The starting design was a 92-residue helical minibinder, modelled against a patch of strands and loops on a putative lactoylglutathione lyase from the PVC group. All structures and binding outcomes described here were computed, and none was measured.

Target sequence: MPKLLTSATVLLVRDVHASADYFRDCCGFKYDRFWGEPPSFCMVWRDHLCLMLKQTDQHDMIVPNWKVEEKLWDAYFWVDDADALYEEFKAAGAKMDYGPCDQPYGCREFGIQDLDGHDIAFGQDMDTSAAE

Starting binder sequence: PSELEKELAVFFSEIAEEYEEADKQGGKEEMSIAFAAAMKLKKRAKEVAKKYSEEETYQAIEDFKERTDDKELKHVANGFEIHADAAFDDLR

Backbone model:
Amino acid sequence: MPKLLTSATVLLVRDVHASADYFRDCCGFKYDRFWGEPPSFCMVWRDHLCLMLKQTDQHDMIVPNWKVEEKLWDAYFWVDDADALYEEFKAAGAKMDYGPCDQPYGCREFGIQDLDGHDIAFGQDMDTSAAE
Amino acid sequence: PSELEKELAVFFSEIAEEYEEADKQGGKEEMSIAFAAAMKLKKRAKEVAKKYSEEETYQAIEDFKERTDDKELKHVANGFEIHADAAFDDLR
């Protein structure tokens, strides 16, 4: 049976170098190269996840979801240890948005904001945690 | 050079050509070629991790980077290393 294995989130950004460095320095992502002439695209990786960062000069068209729908993220990642990841991001200087907190849908969760205002959440599914 | 470094050198040269082709295209085609190249690096890293030890793999990557002054080949080797890290973590 075919399965979906992972995903890659695509974000429009004002400055691909600054954004790639933010995800590298504050969120533990890695990248090897910028693309374009002048550079306008970068893929940043952590574990098996990819964020694709595409620079645009149309800055007014970069509209994070929360500006349209209150408290709506642009990306959500499930993680194995939300509290540990929160402390890592906070210590590294990420723009912490909220949490960690327990959500009514069973996740231990926190959120960050990127340089362009995109809200990104990281949630640990506590309903699947082994008690035994 | 080790057998793995020789294999990687051929592969990295092929990927570097794809990096160069992506630069020539621009726009949406550039992103597509760049992503395809990254997926090839990921697939090869999984294959290498099944066949060679972690020590052999990182040594070959470092030896390759020391033998070249080509910035593009260093970018490709660094990209391969990113995916090798993930591939070996999966095996632990």

The binder's second helix lay across the target's strands, with Met31, Phe35 and Ala38 facing a hydrophobic surface formed by the target's Phe41, Met43 and Met52. From the first helix, Tyr19 and Asp23 reached the target loop carrying Asp32, Arg33 and Trp35. The fourth helix ran from that loop past the target's Trp45 to its His48. Each trial made one substitution in the best design so far, called the template.

## Trial 1: A34Y

The binder's Ala34, on the second helix, rested against the target's Trp35. Taken alone, the prediction suggested that A34Y might well bind less tightly than the template. The tyrosine also reached the target's Phe41, but the binder's Tyr19 lost hold of the target's Asp32 and Arg33. The bulky ring probably displaced the first helix from that loop.

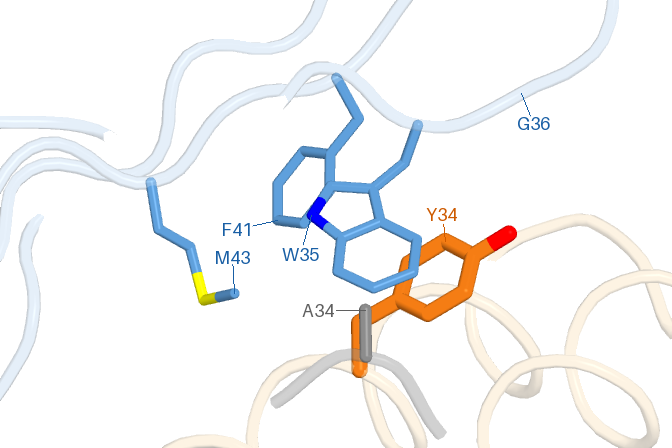
A34Y, with the old side chain in gray, the new one in orange and the target's Trp35, Gly36, Phe41 and Met43 in blue. Dashes in these pictures mark polar contacts in a single prediction; the description keeps to bonds found in a majority of the models.

## Trial 2: N78D

On the fourth helix, Asn78 only grazed the target's Asp32. The N78D variant was predicted to keep the template's affinity and was not adopted. Aspartate made equally slight contact, which may explain why bringing two acidic groups together carried no evident cost.

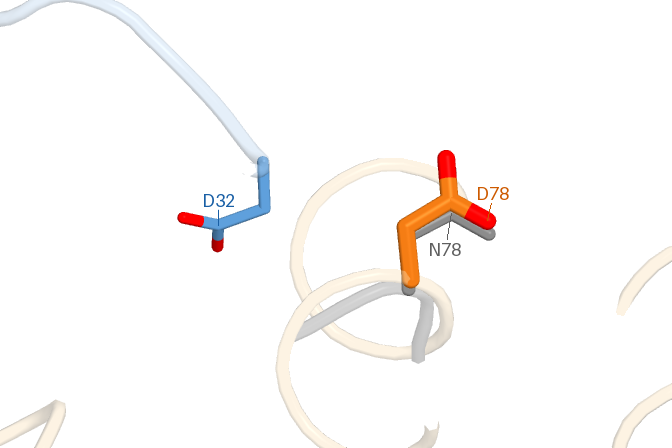
N78D beside the target's Asp32.

## Trial 3: D90Q

Near the binder's C-terminus, Asp90 lay against the target's His48 and hydrogen-bonded to it. D90Q was flagged in the prediction as probably looser than the template. Glutamine scarcely reached the histidine, and the binder's Lys42 also lost its hydrogen bond to it. The short, charged carboxylate appeared to organize this polar cluster better than a longer, neutral amide.

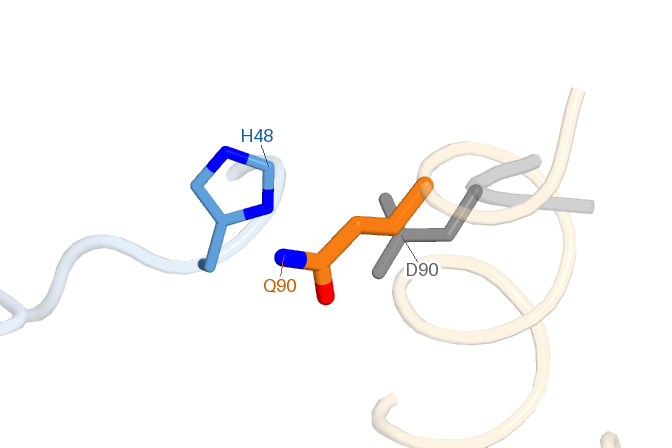
D90Q and the target's His48.

## Trial 4: N78R

N78R put a long, positive side chain where the binder's asparagine had skimmed the target's Asp32. On its own, the substitution was expected to leave binding about as tight as the template's. Arginine settled against that aspartate but formed no salt bridge, and the added contact seemed to be worth little.

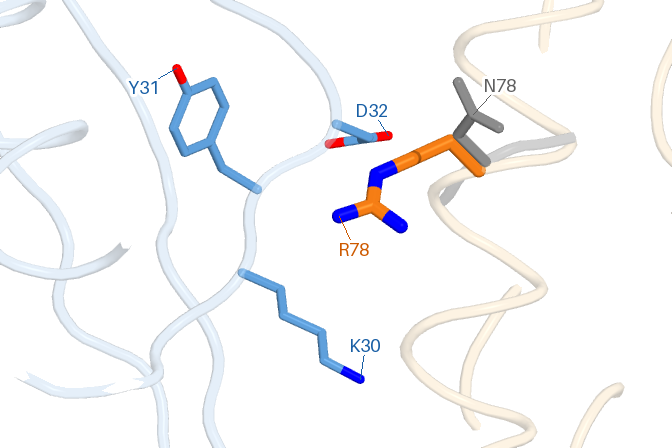
N78R near the target's Lys30, Tyr31 and Asp32.

## Trial 5: M31R

Met31, early in the binder's second helix, touched the target's Phe41 and Lys54. The M31R variant was predicted to lose affinity. Arginine kept both contacts but brought its positive charge close to the lysine's, and the binder's Phe35 parted from the target's Met43. Repulsion was the likely cause, since neutral methionine can lie along a lysine without that penalty.

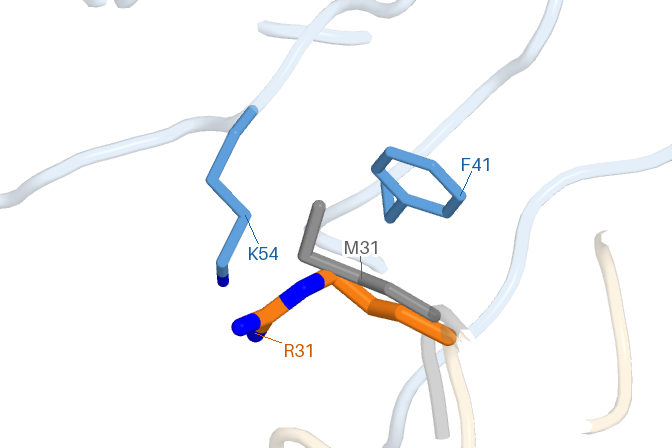
M31R with the target's Phe41 and Lys54.

## Trial 6: K43E

K43E reversed the charge of Lys43, a second-helix residue with no lasting contact with the target. The prediction marked it as probably tighter than the template, and it was carried forward.

The glutamate made no stable contact either. Elsewhere, the binder's Phe35 gained the target's Ala8, Trp45 and Cys50 as neighbours, while the binder's Lys42 lost a hydrogen bond to the target's His48. The new charge may have altered how the helix sat, but no direct contact explained the gain.

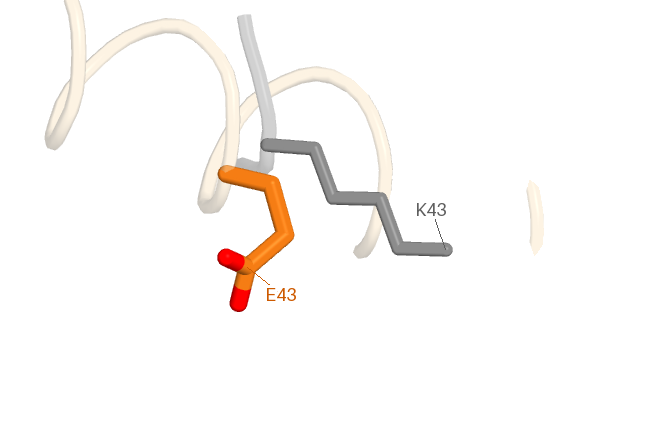
K43E, with no target residue near enough to be drawn.

## Trial 7: A34M

In the template now carrying K43E, A34M placed a flexible hydrophobic chain where alanine met the target's Trp35. Taken alone, this variant was predicted to bind far less tightly. Methionine reached the target's Phe41, but the binder's Tyr19 lost the target's Asp32 and Arg33, and the binder's Asp23 lost its salt bridge to that arginine. As with tyrosine, extra volume seemed to disturb the neighbouring helix.

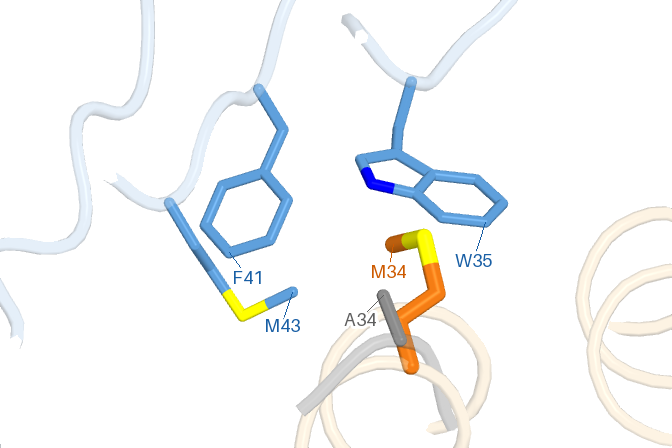
A34M among the target's Trp35, Phe41 and Met43.

## Trial 8: D85T

Asp85, on the fourth helix, formed a salt bridge with the target's Lys30. The D85T variant was expected to retain the template's affinity and was not kept. Threonine hardly met the lysine, and the binder's Ile82 slipped off the target's Trp45. Surface salt bridges compete with water, so this one may have contributed little.

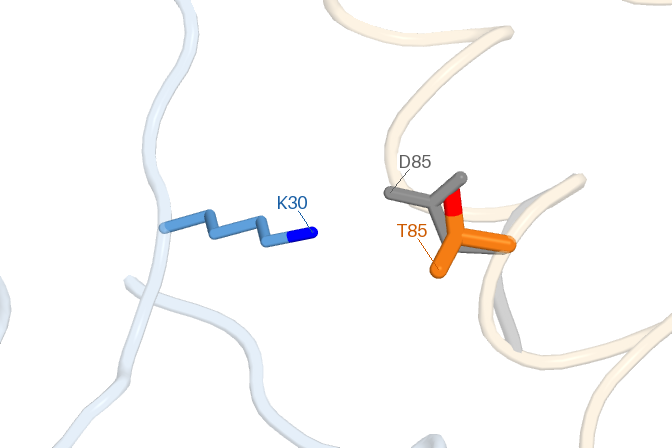
D85T next to the target's Lys30.

## Trial 9: A38V

In the template, the second helix's Ala38 nestled against the target's Met43 and Trp45. A38V was flagged as probably looser in modelled binding. Valine held both contacts, but one turn away the binder's Phe35 lost the target's Ala8, Trp45 and Cys50. The added methyl groups plausibly propped the helix up, at a cost that new contacts from the binder's Lys42 did not repay.

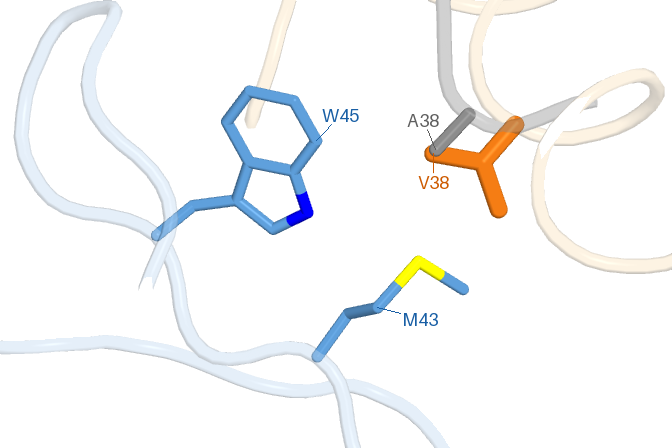
A38V facing the target's Met43 and Trp45.

## Trial 10: A34L

A34L exchanged the binder's alanine beside the target's Trp35 for a branched hydrophobic residue. By itself, the substitution was predicted to make binding much weaker than the template's. Leucine behaved like methionine, touching the target's Phe41 while the first helix lost its bonds to the target's Asp32 and Arg33. Hydrophobic chemistry suits aromatic neighbours, but there appeared to be too little room.

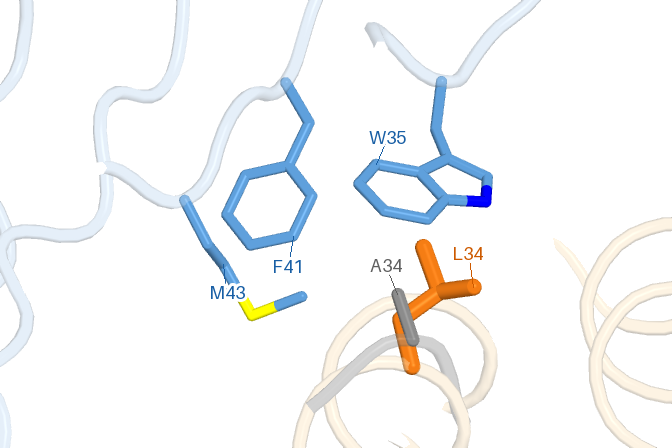
A34L with the target's Trp35, Phe41 and Met43.

## Trial 11: F35I

The binder's Phe35 spread across the target's Ala8, Met43, Trp45, Cys50 and Met52. The F35I variant was computed to lose affinity. Isoleucine touched only the target's Phe41 and Met52, and the binder's Ala38 and Met39 lost contacts as well. A short side chain branched near the backbone probably could not cover the surface that a broad, flat ring had.

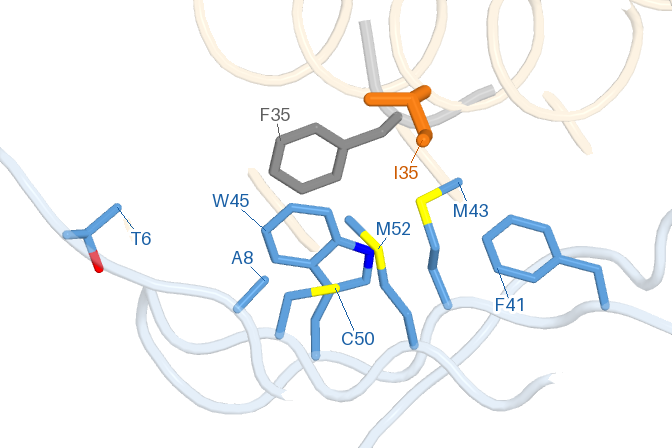
F35I amid the target's Thr6, Ala8, Phe41, Met43, Trp45, Cys50 and Met52.

## Trial 12: Q59E

Gln59 lay on the binder's third helix and made no persistent contact with the target. Q59E came out as probably indistinguishable from the template in predicted affinity, so the template stood. Glutamate likewise stayed out of the interface. This suggested that added negative charge was not a general benefit, and that the effect of K43E was particular to that substitution.

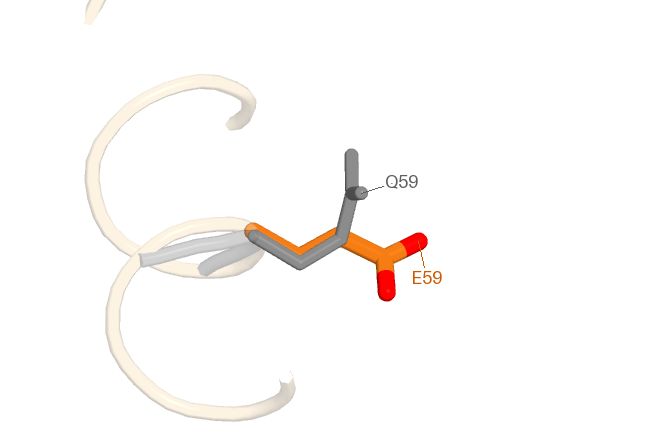
Q59E, with no target residue within drawing distance.

## Trial 13: Y19W

On the first helix, Tyr19 hydrogen-bonded to the target's Asp32 and leaned on its Arg33 and Trp35. Considered alone, Y19W might well bind less tightly than the template, according to the prediction. Tryptophan preserved the ring contacts but not the hydrogen bond, and the binder's Ile82 left the target's Trp45. The tyrosine hydroxyl therefore seemed to supply something that a larger ring could not replace.

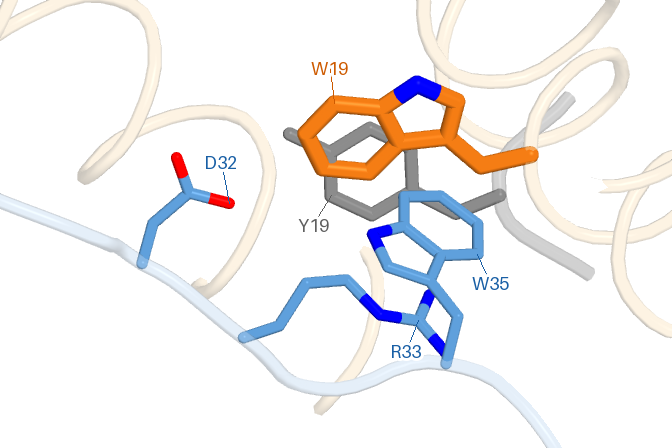
Y19W alongside the target's Asp32, Arg33 and Trp35.

## Trial 14: D23Y

A turn further along the first helix, Asp23 made a salt bridge with the target's Arg33. The D23Y variant was expected to give up affinity. Tyrosine hydrogen-bonded to the arginine and lay against both it and the target's Trp35. However, the charge pairing was gone, as was the bond from the binder's Tyr19 to the target's Asp32, and these losses apparently outweighed the added surface.

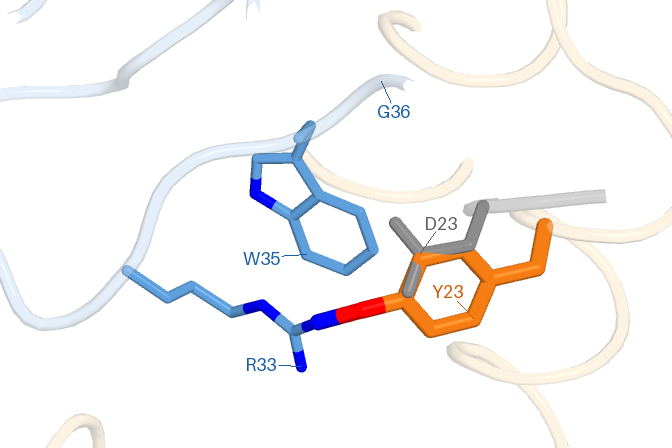
D23Y near the target's Arg33, Trp35 and Gly36.

## Trial 15: E30M

The binder's Glu30, on the second helix, touched the target's Trp35 and hydrogen-bonded to the backbone of its Gly36. E30M was flagged by the prediction as probably tighter than the template, and this variant became the new template.

Methionine lay against the target's Trp35, Gly36 and Phe41, while the binder's Asp23 took over bonding to that glycine's backbone. A nonpolar chain likely suited the aromatic surroundings better than a carboxylate, which is costly to strip of water.

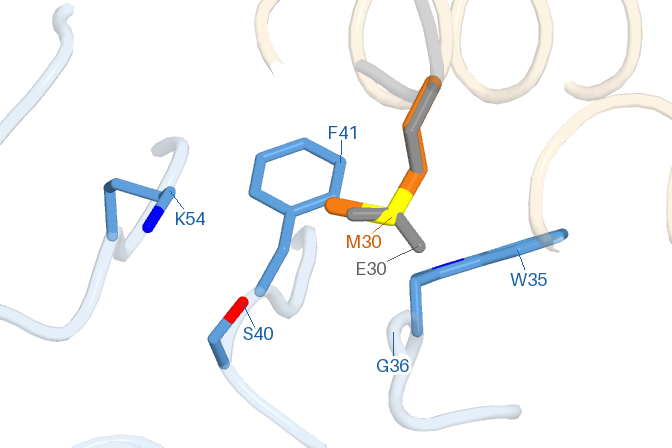
E30M with the target's Trp35, Gly36, Ser40, Phe41 and Lys54.

## Trial 16: A34V

With K43E and E30M in place, the binder's Ala34 still rested on the target's Trp35. Taken alone, A34V was predicted to bind far less tightly than this template. Valine added the target's Phe41 and Met43, but the binder's Asp23 lost its bond to the target's Gly36, and the binder's Phe35 lost the target's Thr6 and Ala8. Even a modest enlargement seemed to crowd the site, although the contacts did not explain why the larger tyrosine had cost less.

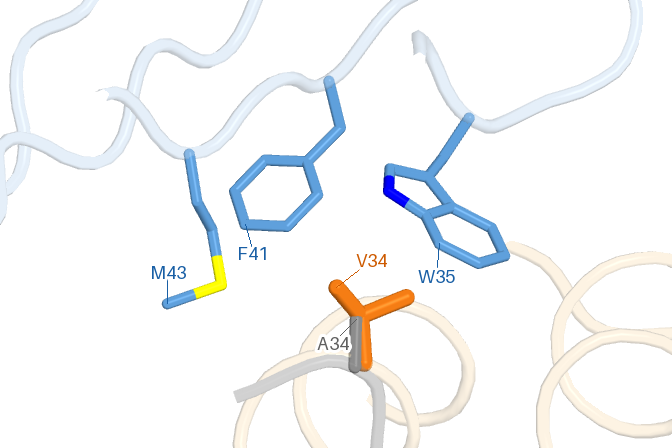
A34V beside the target's Trp35, Phe41 and Met43.

## Trial 17: N78S

N78S shortened the binder's asparagine at the fringe of the target's Asp32. The variant was predicted to match the template's affinity and was left aside. Serine also made only glancing contact. With acidic, basic and small polar replacements all tolerated, this position seemed to contribute little.

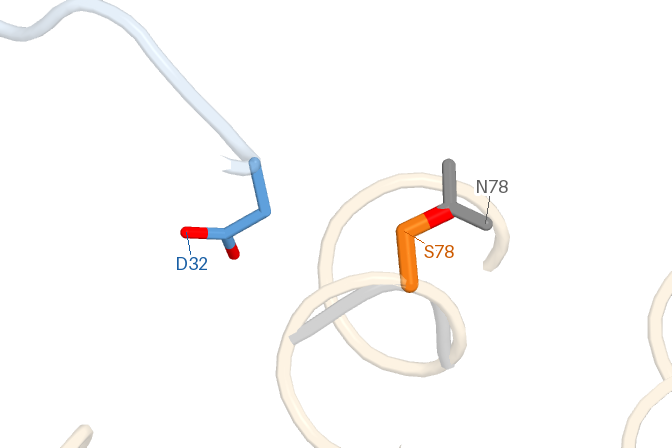
N78S and the target's Asp32.

## Trial 18: F35L

The binder's Phe35 now covered the target's Thr6, Ala8, Met43, Trp45, Cys50 and Met52. F35L registered in the prediction as probably looser than the template. Leucine kept only the two methionines, and the binder's Ala38 and Met39 again lost contacts. Together with F35I, this implied that the site needed the ring's reach and shape as well as its hydrophobicity.

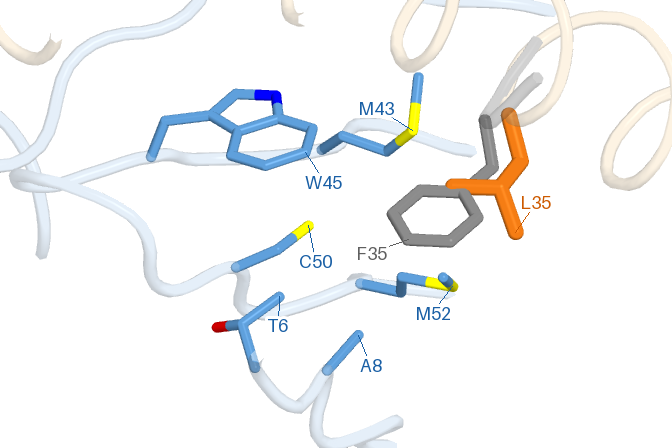
F35L among the target's Thr6, Ala8, Met43, Trp45, Cys50 and Met52.

## The final design

The best design carried K43E and E30M. It was predicted to bind far better than the starting design, and its interface was modelled with confidence.

Final binder sequence: PSELEKELAVFFSEIAEEYEEADKQGGKEMMSIAFAAAMKLKERAKEVAKKYSEEETYQAIEDFKERTDDKELKHVANGFEIHADAAFDDLR

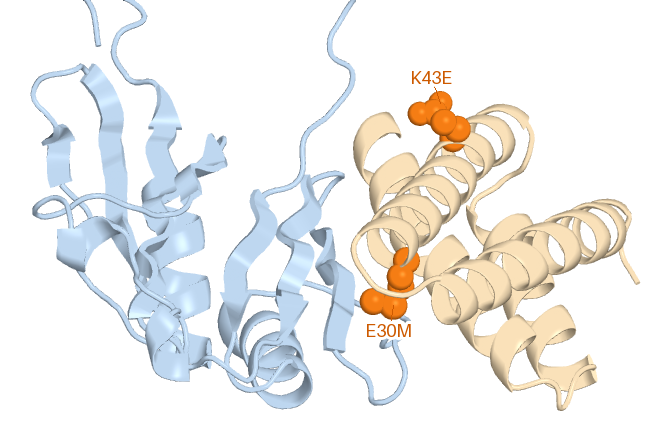
The whole final complex, with the target in pale blue, the binder in pale orange and the binder's Met30 and Glu43 side chains as orange spheres.

## What this target wants from a binder

The predictions favored a second helix fitted closely to the target's hydrophobic strands, with a broad aromatic ring at binder position 35, methionines at 30 and 31, and alanines at 34 and 38. Glutamate was preferred to lysine at binder position 43, apparently for indirect reasons. Around this core they favored specific polar pairs, with the binder's Tyr19, Asp23 and Asp90 meeting the target's Asp32, Arg33 and His48, respectively. Binder positions 59, 78 and 85 tolerated the substitutions tried.

The predictions argued against positive charge beside the target's Lys54, aliphatic replacements for the binder's Phe35, and breaking those polar pairs. They also disfavored extra bulk at binder position 38 and, most strongly, at 34, where every larger residue tried gained contacts of its own while costing its neighbours theirs.